The target is a Rieske domain-containing protein from Alcanivoracaceae.

Target sequence: MFHRIIRTLELYDGLRLPVRVAGVELLLVHDDGRTWLIQRRCPHGDFPLERATVHRGVLRCPGHGLEFSLDSGRCPGQSYQLRRYHIDYEGPWLGVWVADGD

Starting antibody Fv (VH and VL, each numbered sequentially): VH: EVQLVESGAEVKKPGSSVKVSCKASGYTFTDHEIHWVRQAPGQGLEWMGGIYIGKGRIYYAQKFQGRVTITADESTSTAYMELSSLRSEDTAVYYCARDSEIIPNVPAVWGQGTTVTVSS VL: QSALTQPASVSGSLGQSVTISCTGTSSDIENSLGISWYQQHPGKAPNLMIYERIPPPGVSNRFSGSKSGNTASLTISGLQAEDEADYYCSSFLVSDVTVFGGGTKLTVL

Backbone model:
């Protein structure tokens, strides 16, 4: 089942949109023409990532300043992993395919 | 369709308590939040608190801390707000509201409101 | 102080634009987890009109939101008679609580 999140025309650089997908709270990030879907809270200290800065695909958590690659989810020098989710497009919509019964 | 149906109007004496119910339907109750917002006659909206039902977290506005109790019953899909030590300035319409379908933490679907009148 | 400040009233003529401001501290506006705007007609529950810059489904694109520093703004273009209502900003804070502004009565002339 395709869960619609936002129309692609509504995307803008600096967008940080908290979203609910199948009961899970995620964060949609759009920056410099690129879009990612990630966990909403920092894996280190559960700090909300809505205020995170993004620069060249690197997300900086405002809580303790840990930096995560949005492309790999890795935090250099640390064991923390930023969970990322696959984005899908259907017509004018950005969204996520969710398996039936999930 | 998503609906929130609140309990009926109440007339209360100062010093008593009121408990307003909010029956939810048309969605998975534990996937969403219920917020409580009141509005005194001729006055603005005032957030009282909220419950993240699936997460079991409850938050209160500082002004109401100690007087308000927010609960939920998952088996009946019903949220409750109880306000104690009532005063005349607690006369208001009390709304429950569910957060947005997609955007969490934003009151979006509102009950019809419950009028609570506190008079001596 | 953590209250959101709105003008008590604003007015605009049919077909024109009006902007309603919402000012707070950096924790209330600049560092907010999200700013919302609500419209309320007399005797009715509030309606969510905008979250940040994004209208909910079914809300006219005449309503737009913006934010600069510690001020959020709602702009209503092409004013219509039914836009006459009370308008509230709200902010969802890092502490997981919500705060509302005091409200603005919009009069359509």
């Amino acid at each position: 089942m395709f869960h619609r999140i936002i129309r692609t025309l509504e995307l803008y650089d600096g967008l940080r949109l908290p979203v609910r997908v199948a009961g899970v709270e995620l964060l949609l990030v759009h920056d410099d023409g690129r879009t990612w879907l990630i966990q909403r809270r920092c894996p280190h200290g559960d700090f909300p990532l809505e205020r995170a800065t993004v620069h060249r695909g690197v997300l900086r958590c405002p809580g303790h300043g840990l930096e995560f690659s949005l492309d790999s989810g890795r935090c250099p020098g640390q064991s923390y992993q930023l969970r990322r989710y696959h984005i899908d497009y259907e017509g004018p919509w950005l969204g996520v395919w969710v398996a039936d019964g999930d | 369709e998503v609906q929130l149906v609140e309990s009926g109007a109440e007339v209360k004496k100062p010093g008593s308590s009121v408990k307003v119910s909010c029956k939810a339907s048309g969605y998975t109750f534990t996937d969403h939040e219920i917020h409580w917002v009141r509005q005194a006659p001729g006055q603005g909206l005032e957030w009282m608190g909220g419950i993240y039902i699936g997460k079991g977290r409850i938050y209160y506005a500082q002004k109401f801390q100690g007087r308000v109790t927010i609960t939920a019953d998952e088996s009946t899909s019903t949220a409750y707000m109880e306000l104690s030590s009532l005063r005349s300035e607690d006369t208001a319409v009390y709304y429950c509201a569910r957060d947005s379908e997609i955007i969490p933490n934003v009151p979006a679907v509102w009950g019809q409101g419950t009028t609570v009148t506190v008079s001596s | 102080q953590s209250a959101l400040t709105q003008p008590a009233s604003v007015s605009g003529s049919l077909g024109q634009s009006v902007t309603i401001s919402c000012t707070g501290t950096s924790s209330d506006i600049e560092n907010s987890l999200g700013i919302s705007w609500y419209q309320q007609h007399p005797g009715k529950a509030p309606n969510l009109m905008i979250y940040e810059r994004i209208p909910p489904p079914g809300v006219s694109n005449r309503f737009s939101g913006s934010k600069s520093g510690n001020t959020a703004s709602l702009t209503i273009s092409g004013l219509q008679a039914e836009d006459e209502a009370d308008y509230y900003c709200s902010s969802f804070l890092v502490s997981d609580v919500t705060v509302f502004g005091g409200g603005t009565k919009l009069t359509v002339l």

All structures and binding outcomes here are computed predictions, not measurements.

## Trial 1

Is the VL S32Y variant an improvement over the starting design for binding the target?

Prediction: Yes, a modelled improvement, and it becomes the incumbent. Serine and tyrosine both only graze target Arg51. Elsewhere, VL Val94 gains packing against target Pro48 and VH Arg57 escapes the like charge of target Arg41, but VL Asn31 loses its hydrogen bond to Arg51. These mixed changes do not clearly explain the gain.

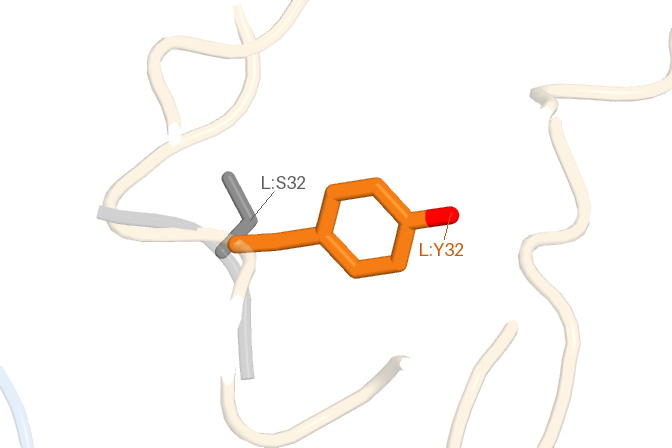
VL S32Y, with the old side chain gray and the new one orange; target residues, blue in close-ups, are too distant to appear here. Only one of the repeated predictions is pictured each time, with dashes for its possible hydrogen bonds; the text follows the consensus of the predictions, so the two can differ.

## Trial 2

Do VH D31W and P104Q undermine what the incumbent already does well?

Prediction: Yes, predicted binding falls sharply. VH Asp31 makes a backbone hydrogen bond to target Arg20, and VH Pro104 rests against target Pro18, Val19 and Glu25. The variant cannot be placed reliably. Polar glutamine may suit that largely nonpolar patch poorly, or tryptophan may be too bulky; the two effects are not separated.

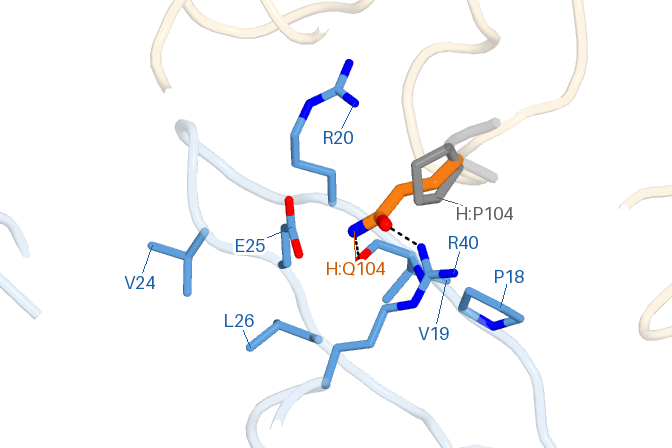
VH P104Q, with target residues including Pro18, Val19, Arg20 and Glu25.

## Trial 3

Following VH E101W, how does the binder compare with the incumbent?

Prediction: It is expected to bind far worse. VH Glu101 only brushes target Arg20, yet with tryptophan no dependable binding pose emerges. So slight a contact does not explain the loss, though removing a negative charge near arginine or adding bulk to CDR-H3 could matter.

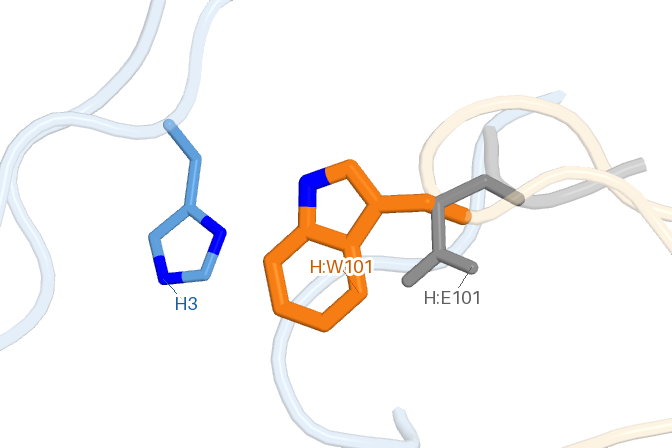
VH E101W, with target His3.

## Trial 4

Is the VH D99G variant an improvement over the incumbent?

Prediction: No, it is a large step backward in computed binding. VH Asp99 forms a salt bridge with target Arg20, whereas the glycine variant has no well-defined position on the target. Losing the charge pair is a likely cause, and glycine may also loosen CDR-H3.

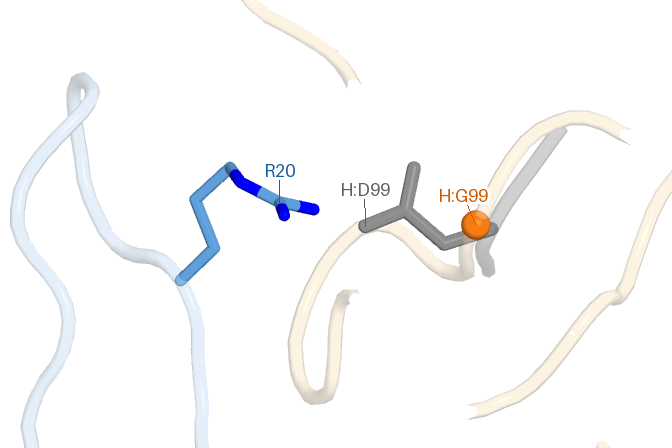
VH D99G beside target Arg20, with the variant laid onto the earlier design's pose.

## Trial 5

Does VL Y51L undermine the incumbent's hold on the target?

Prediction: Yes, it severely weakens modelled binding. VL Tyr51, a framework residue, lies against target Leu17 and Pro18. With leucine, the arrangement of the complex is uncertain. Hydrophobicity alone seems insufficient here, perhaps because leucine lacks tyrosine's reach, flat ring and hydroxyl.

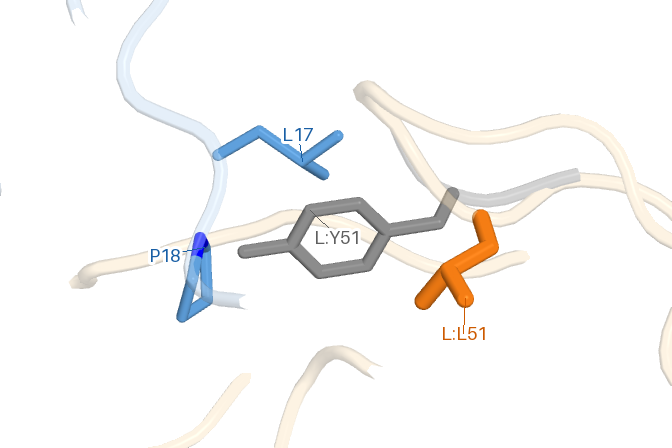
VL Y51L beside target Leu17 and Pro18, with the variant laid onto the earlier design's pose.

## Trial 6

Following VH Y52D and P104I, how does the binder compare with the incumbent?

Prediction: It is expected to bind better, and both mutations join VL S32Y in the new incumbent. In CDR-H2, Tyr52 has no consistent partner, while Asp52 forms a salt bridge with target Arg20, despite lying near the like-charged target Glu25.

In CDR-H3, Ile104 keeps proline's packing against target Pro18, Val19 and Glu25, extends it to Arg20, and adds a backbone-to-backbone hydrogen bond with Pro18. Unlike proline, isoleucine has a backbone NH to donate. So does the glutamine of trial 2, so a nonpolar side chain may matter too, although neither is tested alone. Either mutation here, or both, could account for the gain.

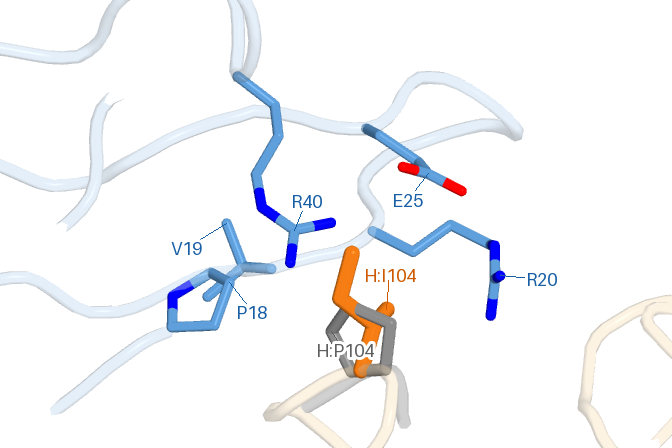
VH P104I, with target Pro18, Val19, Arg20, Glu25 and Arg40.

## Trial 7

Is the variant with VH I102L and VL I29D an improvement over the incumbent?

Prediction: No, predicted binding takes a step backward. VH Leu102 keeps isoleucine's contacts with target Ile5 and Val19 and adds a backbone hydrogen bond with Arg20. VL Asp29 turns a glancing contact with target Arg51 into a salt bridge and a backbone hydrogen bond. However, VH Ile103 leaves target Pro18, and VL Glu30 leaves target Arg51 and Pro62. The lost packing may outweigh the new polar bonds.

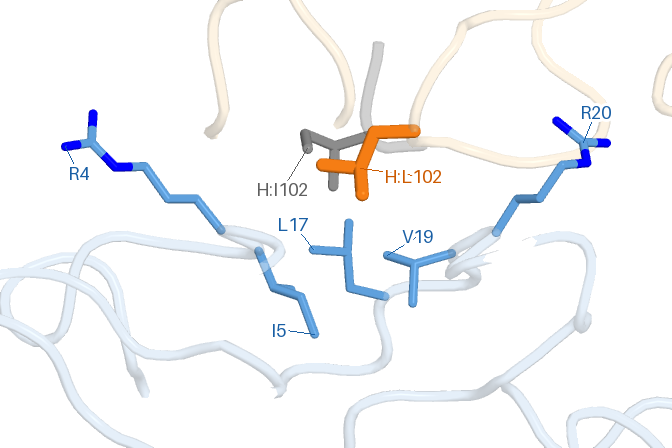
VH I102L, with target residues including Ile5, Val19 and Arg20.

## Trial 8

Does VL I29V undermine what the incumbent does well?

Prediction: Yes, computed binding drops steeply. VL Ile29 just reaches target Arg51, and the shorter valine makes no lasting contact. The packing by VL Glu30 and VH Ile103 lost in trial 7 disappears again, suggesting that Ile29 acts indirectly by shaping CDR-L1.

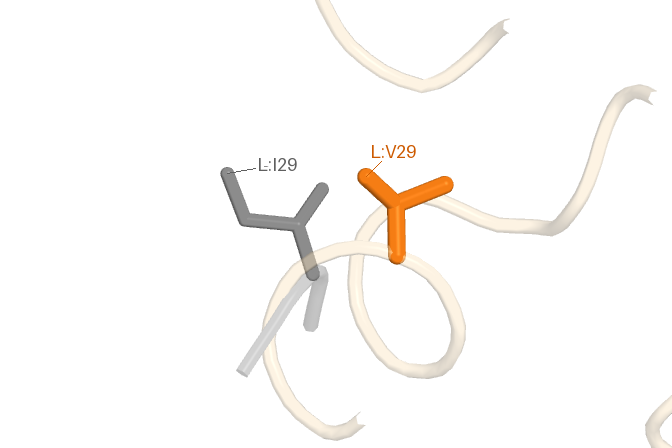
VL I29V, with the old binder laid onto the new pose and no target residue near enough to draw.

## Trial 9

Following VL I54L and V94I, how does the binder compare with the incumbent?

Prediction: It is modelled to bind much worse. In CDR-L2, Leu54 retains target Ile6 and Tyr12 but trades Glu10 for Leu17. In CDR-L3, Ile94 meets target Phe47 and Pro48 just as valine does. VL Glu30 loses its packing. Both mutations preserve hydrophobicity, so shape is the likelier problem.

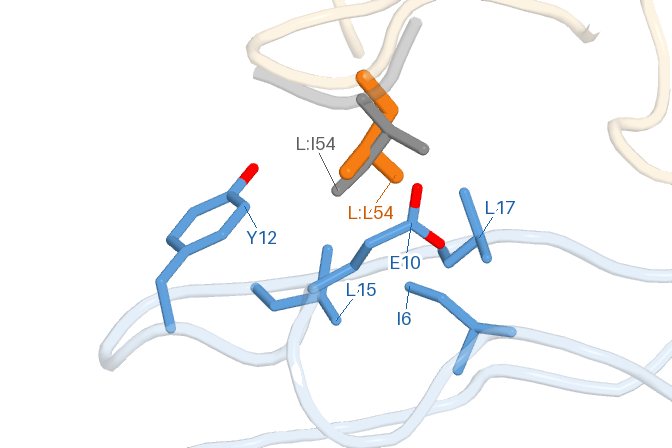
VL I54L, with target Ile6, Glu10, Tyr12, Leu15 and Leu17.

## Trial 10

Is the VH N105F variant an improvement over the incumbent?

Prediction: No, it is a major setback for predicted binding. VH Asn105 hydrogen-bonds to target Arg40, and the variant finds no convincing pose. Phenylalanine's side chain cannot accept that bond, and its ring may crowd the site.

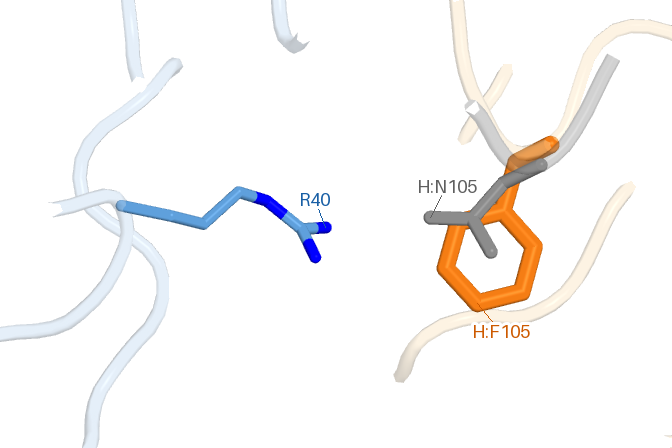
VH N105F, with target Arg40.

## Trial 11

Do VH I102V and VL I29V undermine the incumbent's hold on the target?

Prediction: Yes, modelled binding is far weaker. VH Val102 keeps target Val19 and gains a backbone hydrogen bond with Arg20, but no longer reaches Ile5. VL Val29 again loses touch with target Arg51, and VH Asn105 loses its bond to target Arg40. Because I29V is very costly alone, the effect of I102V is unclear.

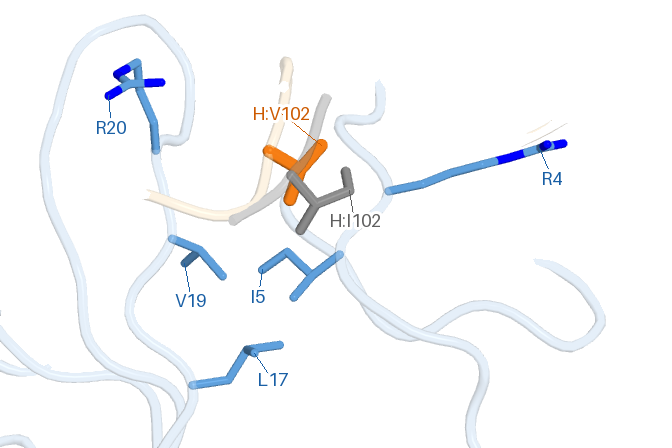
VH I102V, with target residues including Ile5, Val19 and Arg20.

## Trial 12

Following VH N105F and VL V94I, how does the binder compare with the incumbent?

Prediction: It is expected to bind far worse. In the incumbent, VH Asn105 bonds to target Arg40 and VL Val94 sits against target Phe47 and Pro48. The variant's placement is too uncertain to assign contacts. N105F does this by itself, so little can be inferred about V94I.

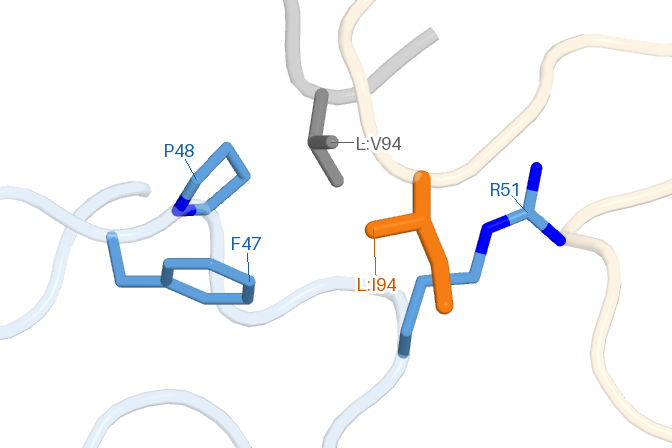
VL V94I, with target Phe47, Pro48 and Arg51.

## Trial 13

Is the variant with VL N31R and I54L an improvement over the incumbent?

Prediction: No, computed binding is much poorer. Neither asparagine nor arginine at VL 31 steadily engages the target. VL Leu54 keeps target Ile6 and Glu10, this time exchanging Tyr12 for Leu17. VH Asn105 also loses its bond to target Arg40, suggesting a disturbance beyond the mutated loops.

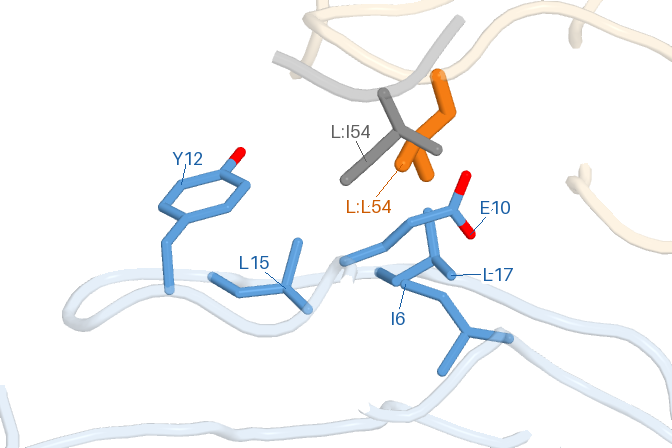
VL I54L, with target residues including Ile6, Glu10, Tyr12 and Leu17.

## Trial 14

Does VL I54L alone undermine what the incumbent does well?

Prediction: Yes, it greatly reduces predicted binding. As in trial 9, leucine keeps target Ile6 and Tyr12 and swaps Glu10 for Leu17, while VL Glu30 parts from target Pro62. Isoleucine branches closer to the backbone, which may fit this surface better. This mutation could be enough to explain trials 9 and 13.

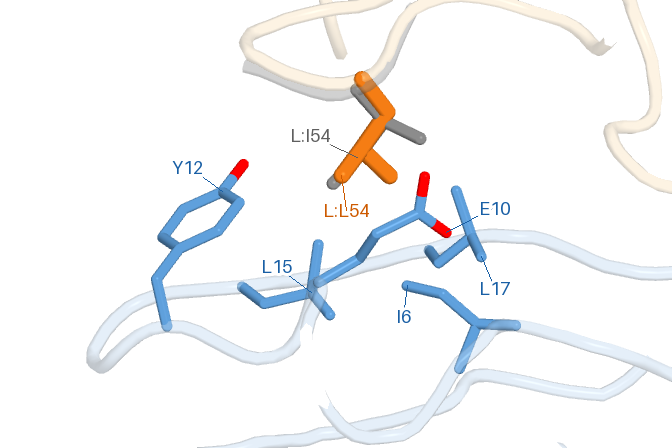
VL I54L beside target Ile6, Glu10, Tyr12, Leu15 and Leu17.

## Trial 15

Following VL Y51F and P55E, how does the binder compare with the incumbent?

Prediction: It is modelled to bind far worse. VL Phe51 keeps target Leu17 but loses Pro18, and VL Glu55 gives up proline's faint contact with target Glu10. The binder shifts, gaining a salt bridge from VH Arg57 to target Asp46 but losing CDR-H3 contacts with target Ile5, Pro18 and Arg40. The missing hydroxyl, a looser loop or repulsion from Glu10 could each contribute.

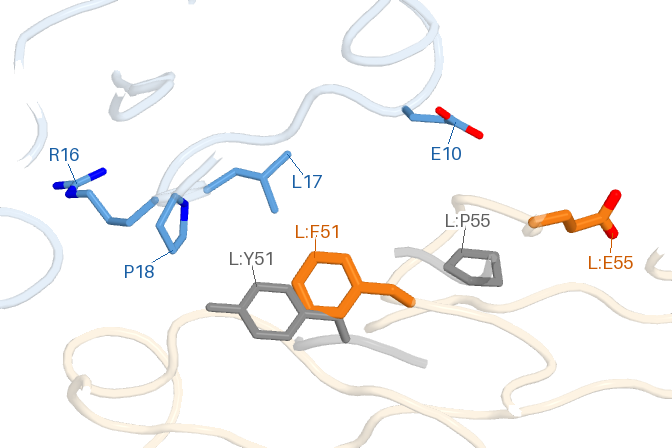
VL Y51F and P55E, with target Glu10, Arg16, Leu17 and Pro18.

## Trial 16

Is the variant with VL F92Y and D96Q an improvement over the incumbent?

Prediction: No, expected binding takes a large step backward. VL Phe92 skims target Arg40, while Tyr92 hydrogen-bonds to target Glu50. Neutral VL Gln96 replaces aspartate's salt bridge to target Arg41 with only light contacts. The new hydrogen bond may not make up for the lost charge pair, though neither mutation is isolated.

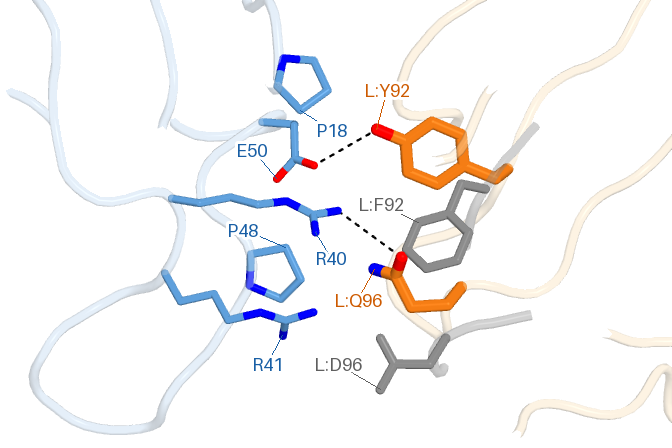
VL F92Y and D96Q, with target residues including Arg40, Arg41, Pro48 and Glu50.

## The resulting design

The best design is that of trial 6, carrying VL S32Y, VH Y52D and VH P104I. It is predicted to bind far better than the start, with a confidently modelled interface.

Final sequence: VH: EVQLVESGAEVKKPGSSVKVSCKASGYTFTDHEIHWVRQAPGQGLEWMGGIDIGKGRIYYAQKFQGRVTITADESTSTAYMELSSLRSEDTAVYYCARDSEIIINVPAVWGQGTTVTVSS VL: QSALTQPASVSGSLGQSVTISCTGTSSDIENYLGISWYQQHPGKAPNLMIYERIPPPGVSNRFSGSKSGNTASLTISGLQAEDEADYYCSSFLVSDVTVFGGGTKLTVL

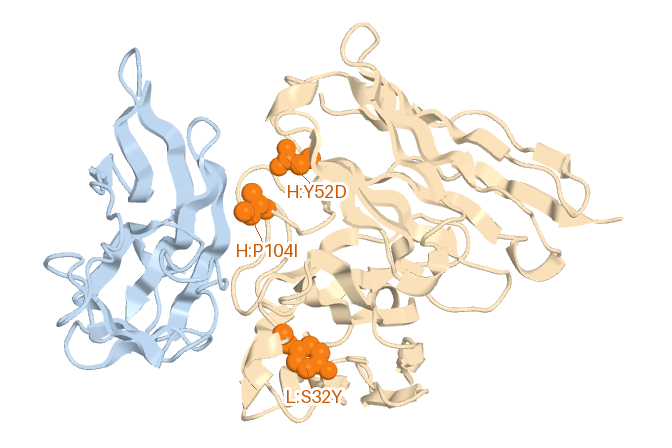
The whole final complex, with the target pale blue, the binder pale orange and side chains that differ from the start as orange spheres.

## What does this target want from a binder?

The predictions favor acidic or polar partners for the target's arginines: VH Asp52 and Asp99 for Arg20, VL Asp96 for Arg41, and VH Asn105 for Arg40.

They also favor closely fitted nonpolar side chains. VH Ile102, Ile103 and Ile104, together with VL Tyr51, cover target Ile5 and the strand from Leu17 to Arg20, where VH Ile104 adds a backbone hydrogen bond. VL Ile54 fits against target Ile6, Glu10 and Tyr12, and VL Val94 against target Phe47 and Pro48. VL Tyr32, VL Ile29 and VH Glu101 are preferred over the alternatives tried, despite little direct contact.

The predictions argue against removing the arginines' partners, putting large aromatics at VH 101 or 105, and replacing VL Tyr51 with leucine. Even conservative mutations such as VL I29V and I54L carry large predicted costs, and an added polar bond is no assurance of a gain when existing packing is lost.